User: What is the target?

Advisor: It is a Nudix hydrolase domain-containing protein from the Parcubacteria group, possibly a single domain of the full protein.

User: Here is the target sequence: MSQNIDRNDQQSLSDDEMAQLLTLLGKVDGNKPLGTPLFNAISPLVVQSAVEAVCLRLNPEKKVEVYLIQRSLNDTAYPGEWHCPGSVMRPGEDFDDVFARLEEGEFIGKLSQKQFVANMNNPREARGHFLSVIYLCLLRGKTNLRGAWFPVDNLPNKTVNHHKEVIIPSTVGTFMAMNICKFL

And here is the starting design, a 67-residue minibinder: MSKRERLLAVIDSPDPRVDEEIERLVAEYAREGFFENRYNFSRVVYRLWKRGREEPLIELVKAFRRR

Backbone model:
Amino acid sequence: MSQNIDRNDQQSLSDDEMAQLLTLLGKVDGNKPLGTPLFNAISPLVVQSAVEAVCLRLNPEKKVEVYLIQRSLNDTAYPGEWHCPGSVMRPGEDFDDVFARLEEGEFIGKLSQKQFVANMNNPREARGHFLSVIYLCLLRGKTNLRGAWFPVDNLPNKTVNHHKEVIIPSTVGTFMAMNICKFL
Amino acid sequence: MSKRERLLAVIDSPDPRVDEEIERLVAEYAREGFFENRYNFSRVVYRLWKRGREEPLIELVKAFRRR
């Protein structure tokens, strides 16, 4: 009970400052846009969890391709860069809620075979500390006009670096391991 | 540095001179039956596949399945 109050001395805030902060935080709705000043203040204080939906396929030449979407030139992070679609989880969401948002808003298409790949810790990502939950997916149906399939060994020059260097290789590894296991 | 740490330090190197070292480290892991971290396992599988190293890749996947 009182131990949380007694732990206030762990921060560099006075009791009055802490009380004011708690009151103001109580006015914030985490399911609405925070705005840039508030986001910048909060993002260093938390670890954000994101779901990354990495869609792979084999092309007719048996090369592995990945589906990427190009980010808007107006994005505050990675403007104009290609990335695996993903979304930060919102308070109260299950994984299926995130996949539904990705299907409707990012892929304009249906995701199947949502195979867990790994949790990937990125403490110093440009937008803050992210713990990414990586899923290998199959994409079916129509696709976003800003999306395209690329060979994993010939990604666009402007591909988000941690997607190119970490997320995509790890997902391809899982994809190939699963294919090998089917024929053992 | 542990064998696991050494492997992760070199697995992303484009230098083909580390390929034999990578394969030796992977073969040792396969005999020991250990990959505790699926992320690291998947990165090693990707490297071996990308480099066309079919036999070490199959042995690695077999070792991982036994866990």
């Amino acid at each position: 009970m009182s131990q949380n109050i007694d732990r206030n001395d762990q921060q560099s805030l006075s009791d009055d400052e802490m009380a004011q902060l708690l009151t103001l935080l109580g006015k914030v709705d985490g399911n609405k846009p925070l705005g840039t000043p508030l986001f910048n203040a909060i993002s260093p204080l938390v670890v954000q969890s994101a779901v990354e939906a990495v869609c792979l396929r084999l092309n007719p030449e048996k090369k592995v391709e990945v589906y990427l979407i190009q980010r808007s030139l107006n994005d505050t992070a990675y403007p104009g860069e290609w990335h695996c679609p993903g979304s930060v989880m919102r308070p109260g969401e299950d994984f299926d809620d995130v996949f539904a948002r990705l299907e409707e808003g990012e892929f304009i298409g249906k995701l199947s075979q949502k195979q867990f790949v790994a949790n990937m810790n990125n403490p110093r990502e440009a937008r803050g500390h992210f713990l990414s939950v990586i899923y290998l997916c199959l994409l079916r149906g129509k696709t976003n006009l800003r999306g395209a399939w690329f060979p994993v060994d010939n990604l666009p020059n402007k591909t988000v670096n941690h997607h190119k260097e970490v997320i995509i290789p790890s997902t391809v590894g899982t994809f190939m391991a699963m294919n090998i296991c089917k024929f053992l | 540095m542990s064998k696991r740490e050494r492997l992760l330090a070199v697995i992303d190197s484009p230098d083909p001179r580390v390929d034999e070292e990578i394969e030796r480290l992977v073969a040792e892991y396969a005999r020991e039956g250990f990959f505790e971290n699926r992320y690291n396992f998947s990165r090693v599988v990707y490297r071996l596949w990308k480099r066309g190293r079919e036999e070490p890749l199959i042995e690695l996947v077999k070792a991982f399945r036994r866990r």

What is the site like?

Advisor: It is largely nonpolar. A helical stretch of the target runs from Glu165 to Cys181, with Leu184 in a loop just beyond. Alongside lie strand residues, including Val64, Phe116 to Met120, and Ile134. All structures and binding effects discussed here are computed, not measured.

User: What happens with Arg38→Trp and Trp49→Leu, both in the binder's third helix?

Advisor: The starting design has no reliable placement on the target, so neither original residue has known partners. The variant is disfavored by the calculation and is also unplaced, leaving no contacts to explain why. The start remains the working design.

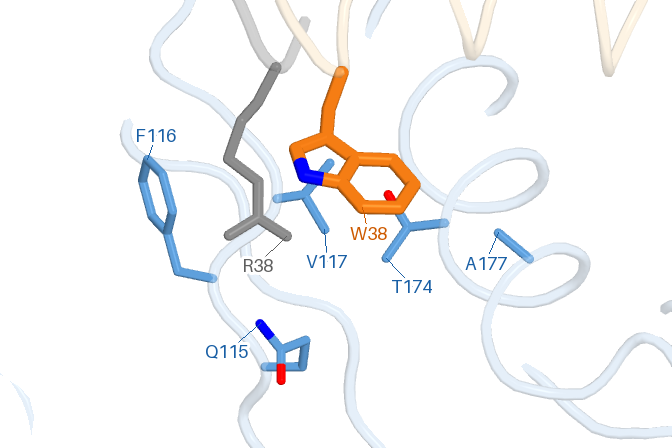
Arg38→Trp near target Phe116, Val117 and Thr174, with the old side chain gray, the new one orange and target residues blue. In every panel, a dashed line is a polar contact in that particular model; some don't hold up in repeat predictions, and the text doesn't count them.

User: What about Val61→Phe, in the fourth helix?

Advisor: Val61 has no assignable contacts in the start. The calculation disfavors this change. A larger aromatic side chain offers more surface to bury, but the binder still finds no dependable position.

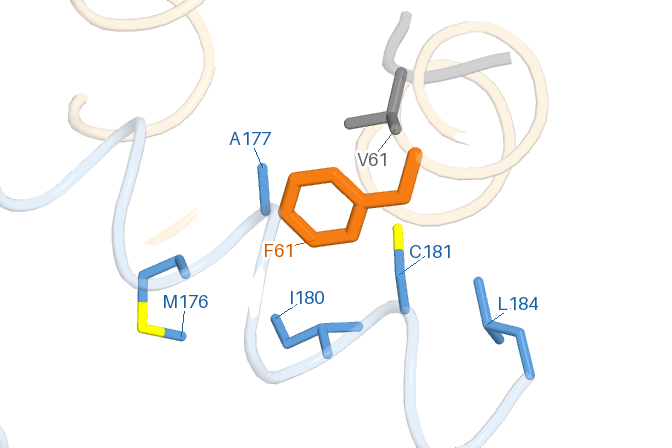
Val61→Phe with target Ala177, Ile180 and Cys181.

User: And Tyr39→Ser in the third helix, together with Val61→Trp?

Advisor: Neither old residue has an established partner, and the pair is disfavored. One position loses a ring and the other gains one, but with the docking uncertain, neither can be singled out.

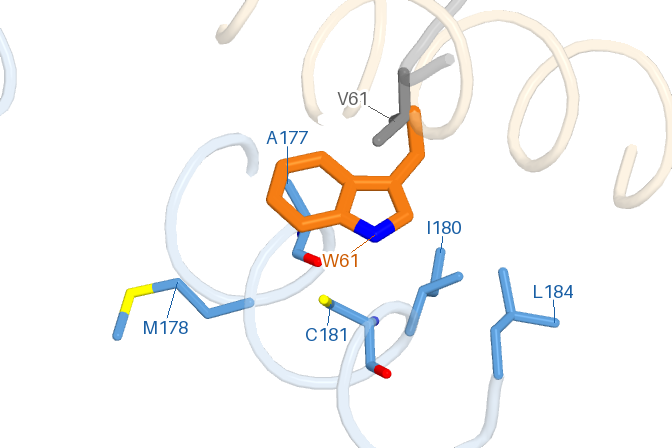
Val61→Trp with target Ala177, Ile180, Cys181 and Leu184.

User: How do Val45→His, in the third helix, and Val61→Ile fare?

Advisor: What the two valines touch is undefined. This variant is disfavored by the calculation too. Histidine adds polarity and isoleucine a little bulk, and no trustworthy interface emerges.

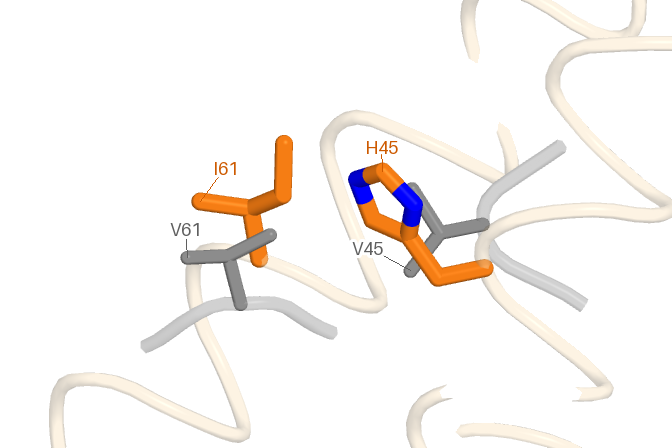
Val45→His and Val61→Ile, with the old binder laid onto the new pose and no target residue near enough to draw.

User: What does Arg38→Val with Val61→Leu do?

Advisor: The original contacts are again unknown, and the calculation disfavors the combination. It removes a positive charge and enlarges a nonpolar side chain, yet the binder's position stays unresolved.

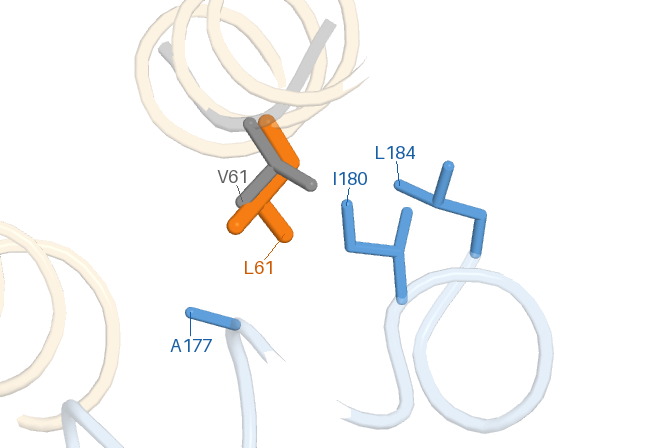
Val61→Leu, with the old binder laid onto the new pose, beside target Ala177, Ile180 and Leu184.

User: Suppose the neighbors change together, as Arg38→Glu and Tyr39→Lys?

Advisor: Neither has defined contacts beforehand. The result is disfavored. One charge is reversed and another introduced, but without a credible complex, no charge interaction with the target can be blamed.

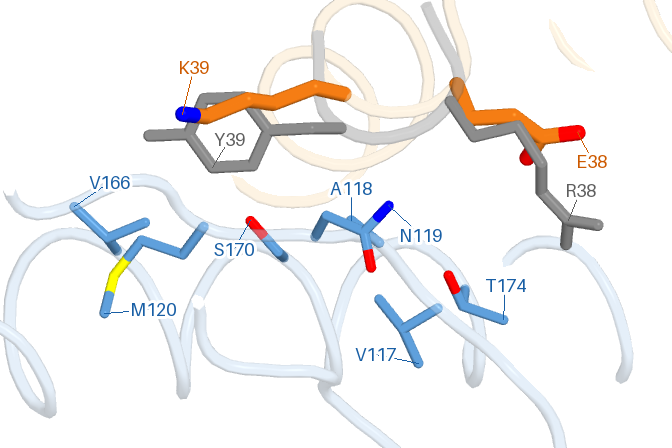
Arg38→Glu and Tyr39→Lys with target Val117, Ala118, Val166 and Ser170.

User: What about Arg43→Gln, in the third helix, with Val61→Thr?

Advisor: No partners can be given for Arg43 or Val61 in the start. Compared with it, this pair is disfavored by the calculation. Both replacements are polar and uncharged, and the binder remains unplaced.

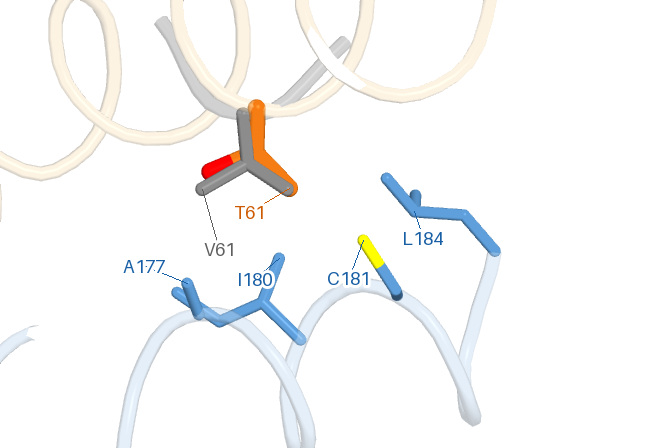
Val61→Thr with target Ala177, Ile180 and Cys181.

User: And Tyr39→Trp with Lys62→Pro, in the fourth helix?

Advisor: Both old residues lack known contacts. The calculation disfavors the variant, and its docking is uncertain. Proline cannot donate a backbone hydrogen bond and might disturb the helix, though its effect is not separated from the tryptophan's.

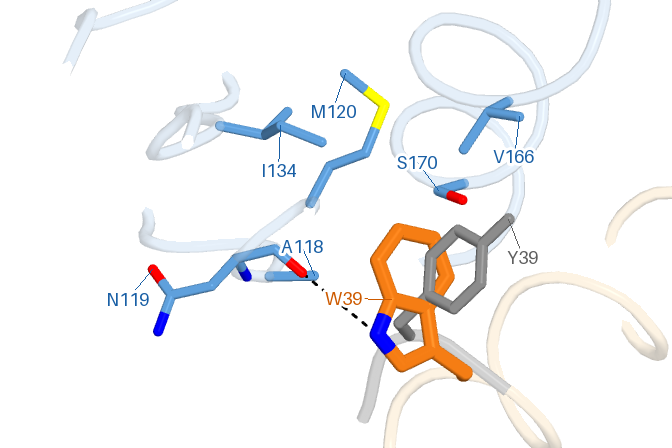
Tyr39→Trp with target Ala118, Met120, Ile134 and Val166.

User: How about Val45→Met with Leu57→Asn, in the fourth helix?

Advisor: Neither Val45 nor Leu57 has an identifiable partner. These changes are disfavored, with no settled interface. Asparagine suits helices less well than leucine, which may contribute.

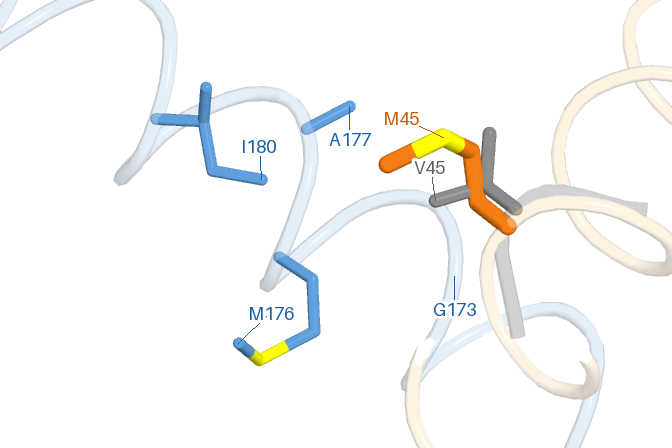
Val45→Met with target Gly173, Met176, Ala177 and Ile180.

User: And the same positions as Val45→Leu and Leu57→Val?

Advisor: Starting from the same undefined contacts, the swap is disfavored by the calculation. Both positions stay hydrophobic, and there is no reliable complex to show why the exchange matters.

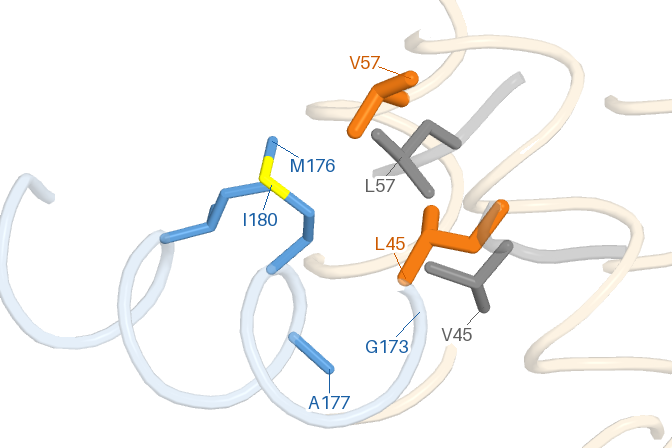
Val45→Leu and Leu57→Val with target Gly173, Met176, Ala177 and Ile180.

User: What comes of Leu57→Asp and Arg65→Glu, both in the fourth helix?

Advisor: The old residues have no established contacts. The calculation disfavors the pair, so the working design is still the start. Acidic groups would seem a poor match for a nonpolar site, but the variant's placement is too uncertain to confirm that.

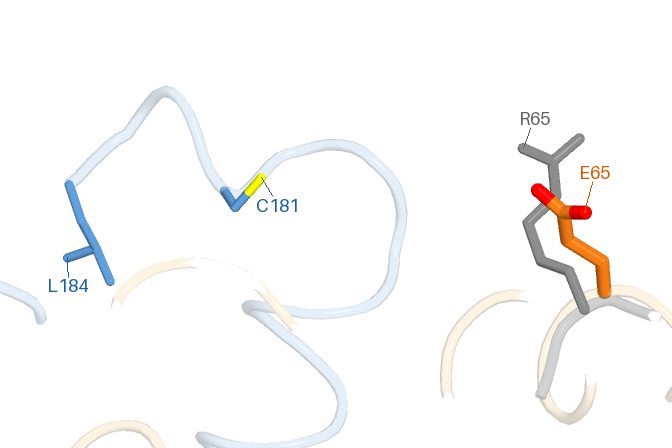
Arg65→Glu with target Cys181 and Leu184.

User: What comes of Glu54→Leu and Arg65→Tyr, in that same helix?

Advisor: Here too, the old residues have no established contacts. This variant is strongly favored by the calculation and becomes the working design, with both changes carried forward.

The binder now has a definite position. Its Tyr65 rests against target Ala177 and Cys181, while Leu54 makes no lasting contact with the target. A flat ring can cover small nonpolar side chains without the cost of burying a charge, so Tyr65 plausibly anchors the fourth helix. The changes arrive together, however, and Leu54 could help indirectly.

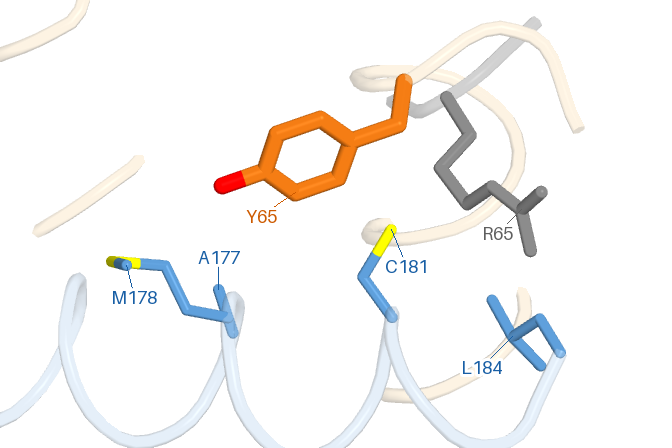
Arg65→Tyr with target Ala177, Met178, Cys181 and Leu184.

User: What happens with Arg43→Thr and Tyr65→Arg?

Advisor: In the working design, Arg43 only grazes target Glu165, Val166 and Ser170, and Tyr65 lies on Ala177 and Cys181. The calculation strongly disfavors this variant, and neither change is kept.

The binder loses its defined position even though Leu54 is still present. That fits the idea of Tyr65 as an anchor, although Thr43 may share responsibility.

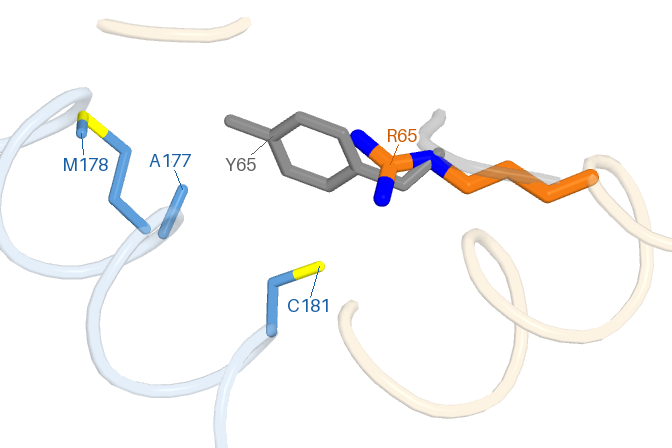
Tyr65→Arg, with the variant laid onto the earlier design's pose, beside target Ala177, Met178 and Cys181.

User: And Arg43→Tyr alone?

Advisor: Arg43 starts with those same glancing contacts to Glu165, Val166 and Ser170. The change is favored by the calculation and joins the working design.

Tyr43 settles against target Pro169, and the binder's neighboring Ser42 gains a hydrogen bond to target Thr174. As this is a single change, the credit belongs to it. Aromatic rings often stack well on proline, so the likely reason is that a snug nonpolar contact replaces a flexible, charged side chain that was hardly engaged.

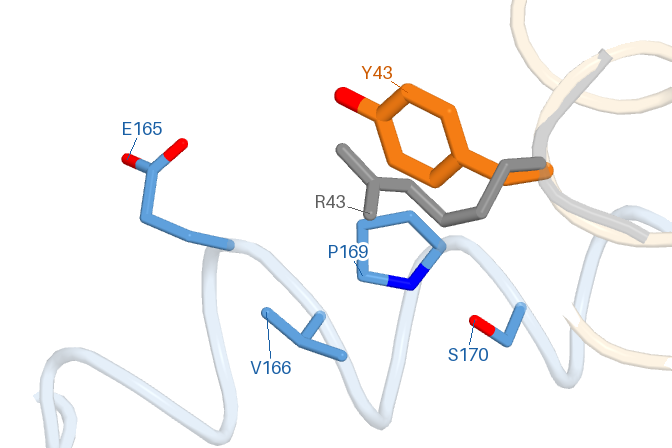
Arg43→Tyr with target Glu165, Val166, Pro169 and Ser170.

User: What about Arg4→Met, in the first helix, with Tyr39→Ile?

Advisor: Arg4 has no persistent contact with the target, while Tyr39 leans on target Val166. The calculation favors the pair, and both enter the working design.

Met4 does not engage the target either, but Ile39 touches Ala118 as well as Val166. Elsewhere on the binder, Arg38 gains a hydrogen bond to the backbone of target Val117, and Trp49 meets target Val64. Ser42 shifts its hydrogen bond from Thr174 to Ser170.

The compact, branched isoleucine may fit between the target's strand and helix, letting the binder's third helix seat better. Earlier variants with serine, lysine or tryptophan here are no clean comparison, since they carry other changes and never dock reliably. A contribution from Met4 also cannot be excluded.

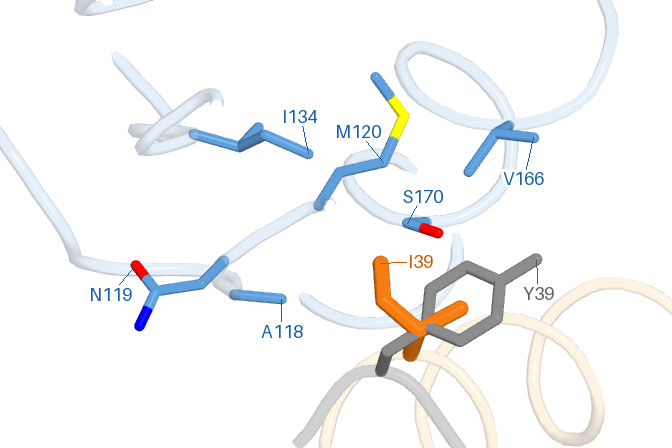
Tyr39→Ile with target Ala118, Met120, Ile134 and Val166.

User: How do Val44→Thr, in the third helix, and Ile58→Ser, in the fourth, fare?

Advisor: Val44 makes no regular contact with the target, and Ile58 just brushes target Leu184. The variant is disfavored by the calculation, so the working design stands.

Thr44 likewise has no regular partner, and Ser58 still brushes Leu184, but the binder's Ser42 loses its hydrogen bond to Ser170. Replacing two nonpolar side chains with polar ones might loosen the binder's own packing and shift that bond. The contacts do not show which change matters.

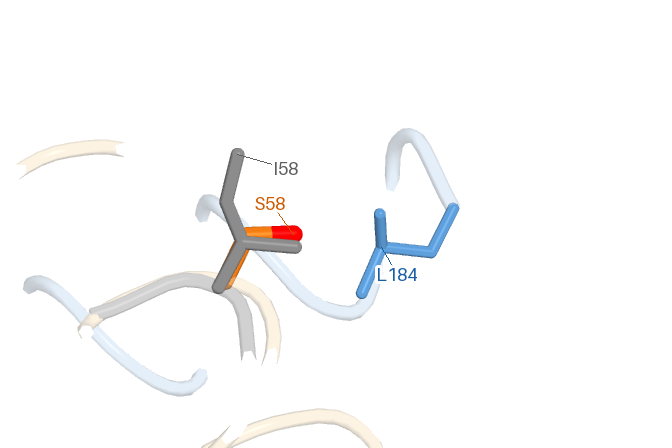
Ile58→Ser with target Leu184.

User: And Asp19→Asn, in the second helix, with Arg53→Lys, in the loop before the fourth?

Advisor: Neither old residue touches the target consistently. The calculation disfavors these changes, and they are not carried forward.

The new residues stay out of steady contact too, yet the interface shifts. The binder's Ser42 trades Ser170 for Thr174, and Leu54 reaches target Ile180. Meanwhile, Leu57 loses Ile180 and Val61 loses Cys181. Weaker packing along the fourth helix may account for the outcome, but how such mild changes cause it is unexplained.

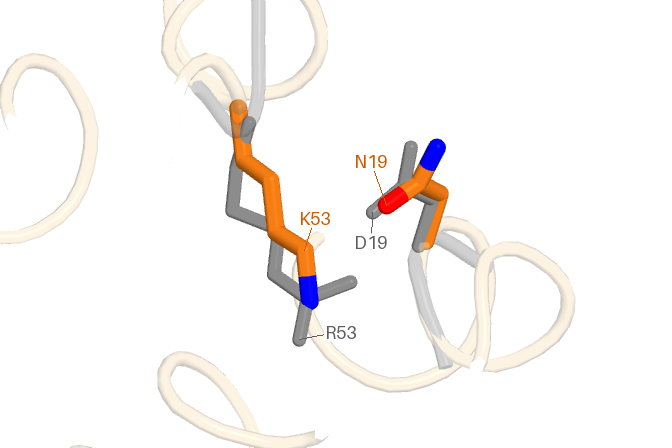
Asp19→Asn and Arg53→Lys, with no target residue near enough to draw.

User: Which design is best overall?

Advisor: The one carrying Arg4→Met, Tyr39→Ile, Arg43→Tyr, Glu54→Leu and Arg65→Tyr. It is strongly favored over the start, and its interface is predicted with confidence, though whether it really binds is unknown.

Its sequence is: MSKMERLLAVIDSPDPRVDEEIERLVAEYAREGFFENRINFSYVVYRLWKRGRLEPLIELVKAFYRR

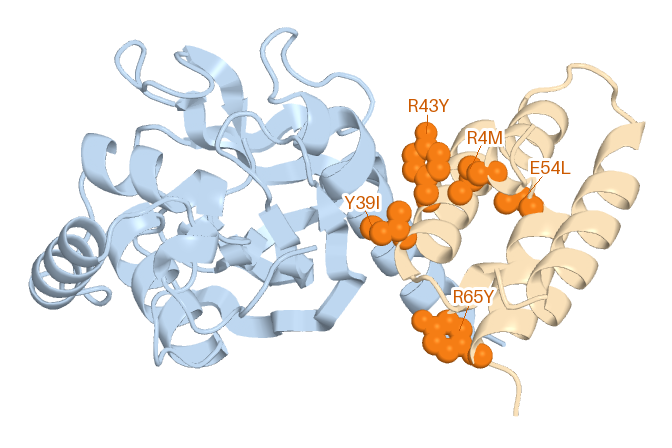
The whole final complex, with the target pale blue, the binder pale orange and side chains that differ from the start as orange spheres.

User: So what does this target want from a binder?

Advisor: The predictions favor two helices presenting a mostly nonpolar face, with aromatic rings at positions 43 and 65. Tyr43, on target Pro169, is the one gain tied to a single change. Tyr65, on Ala177 and Cys181, accompanies the largest gain. A branched nonpolar residue at 39 appears to suit Ala118 and Val166.

Retained binder residues fill out the modelled interface. In the third helix, Phe41 covers target Ala177, and Val45 lies on Gly173 and Ala177. Tyr46 meets Pro169 and Val172, and Trp49 reaches Val64, Val172 and Met176. In the fourth, Leu57 meets Ile180, Val61 sits against Ala177, Ile180 and Cys181, and Lys62 rests on Leu184.

Polar contacts come from the binder's Arg38, which hydrogen-bonds to the backbone of target Phe116 and Val117, and from the small Ser42, which bonds to Ser170.

The predictions argue against arginine at 43, and less directly against a charge at 65 or polar replacements at 44 and 58, which appear only in paired changes. They also favor leaving Asp19 and Arg53 alone, since even conservative changes outside the interface can disturb the modelled packing.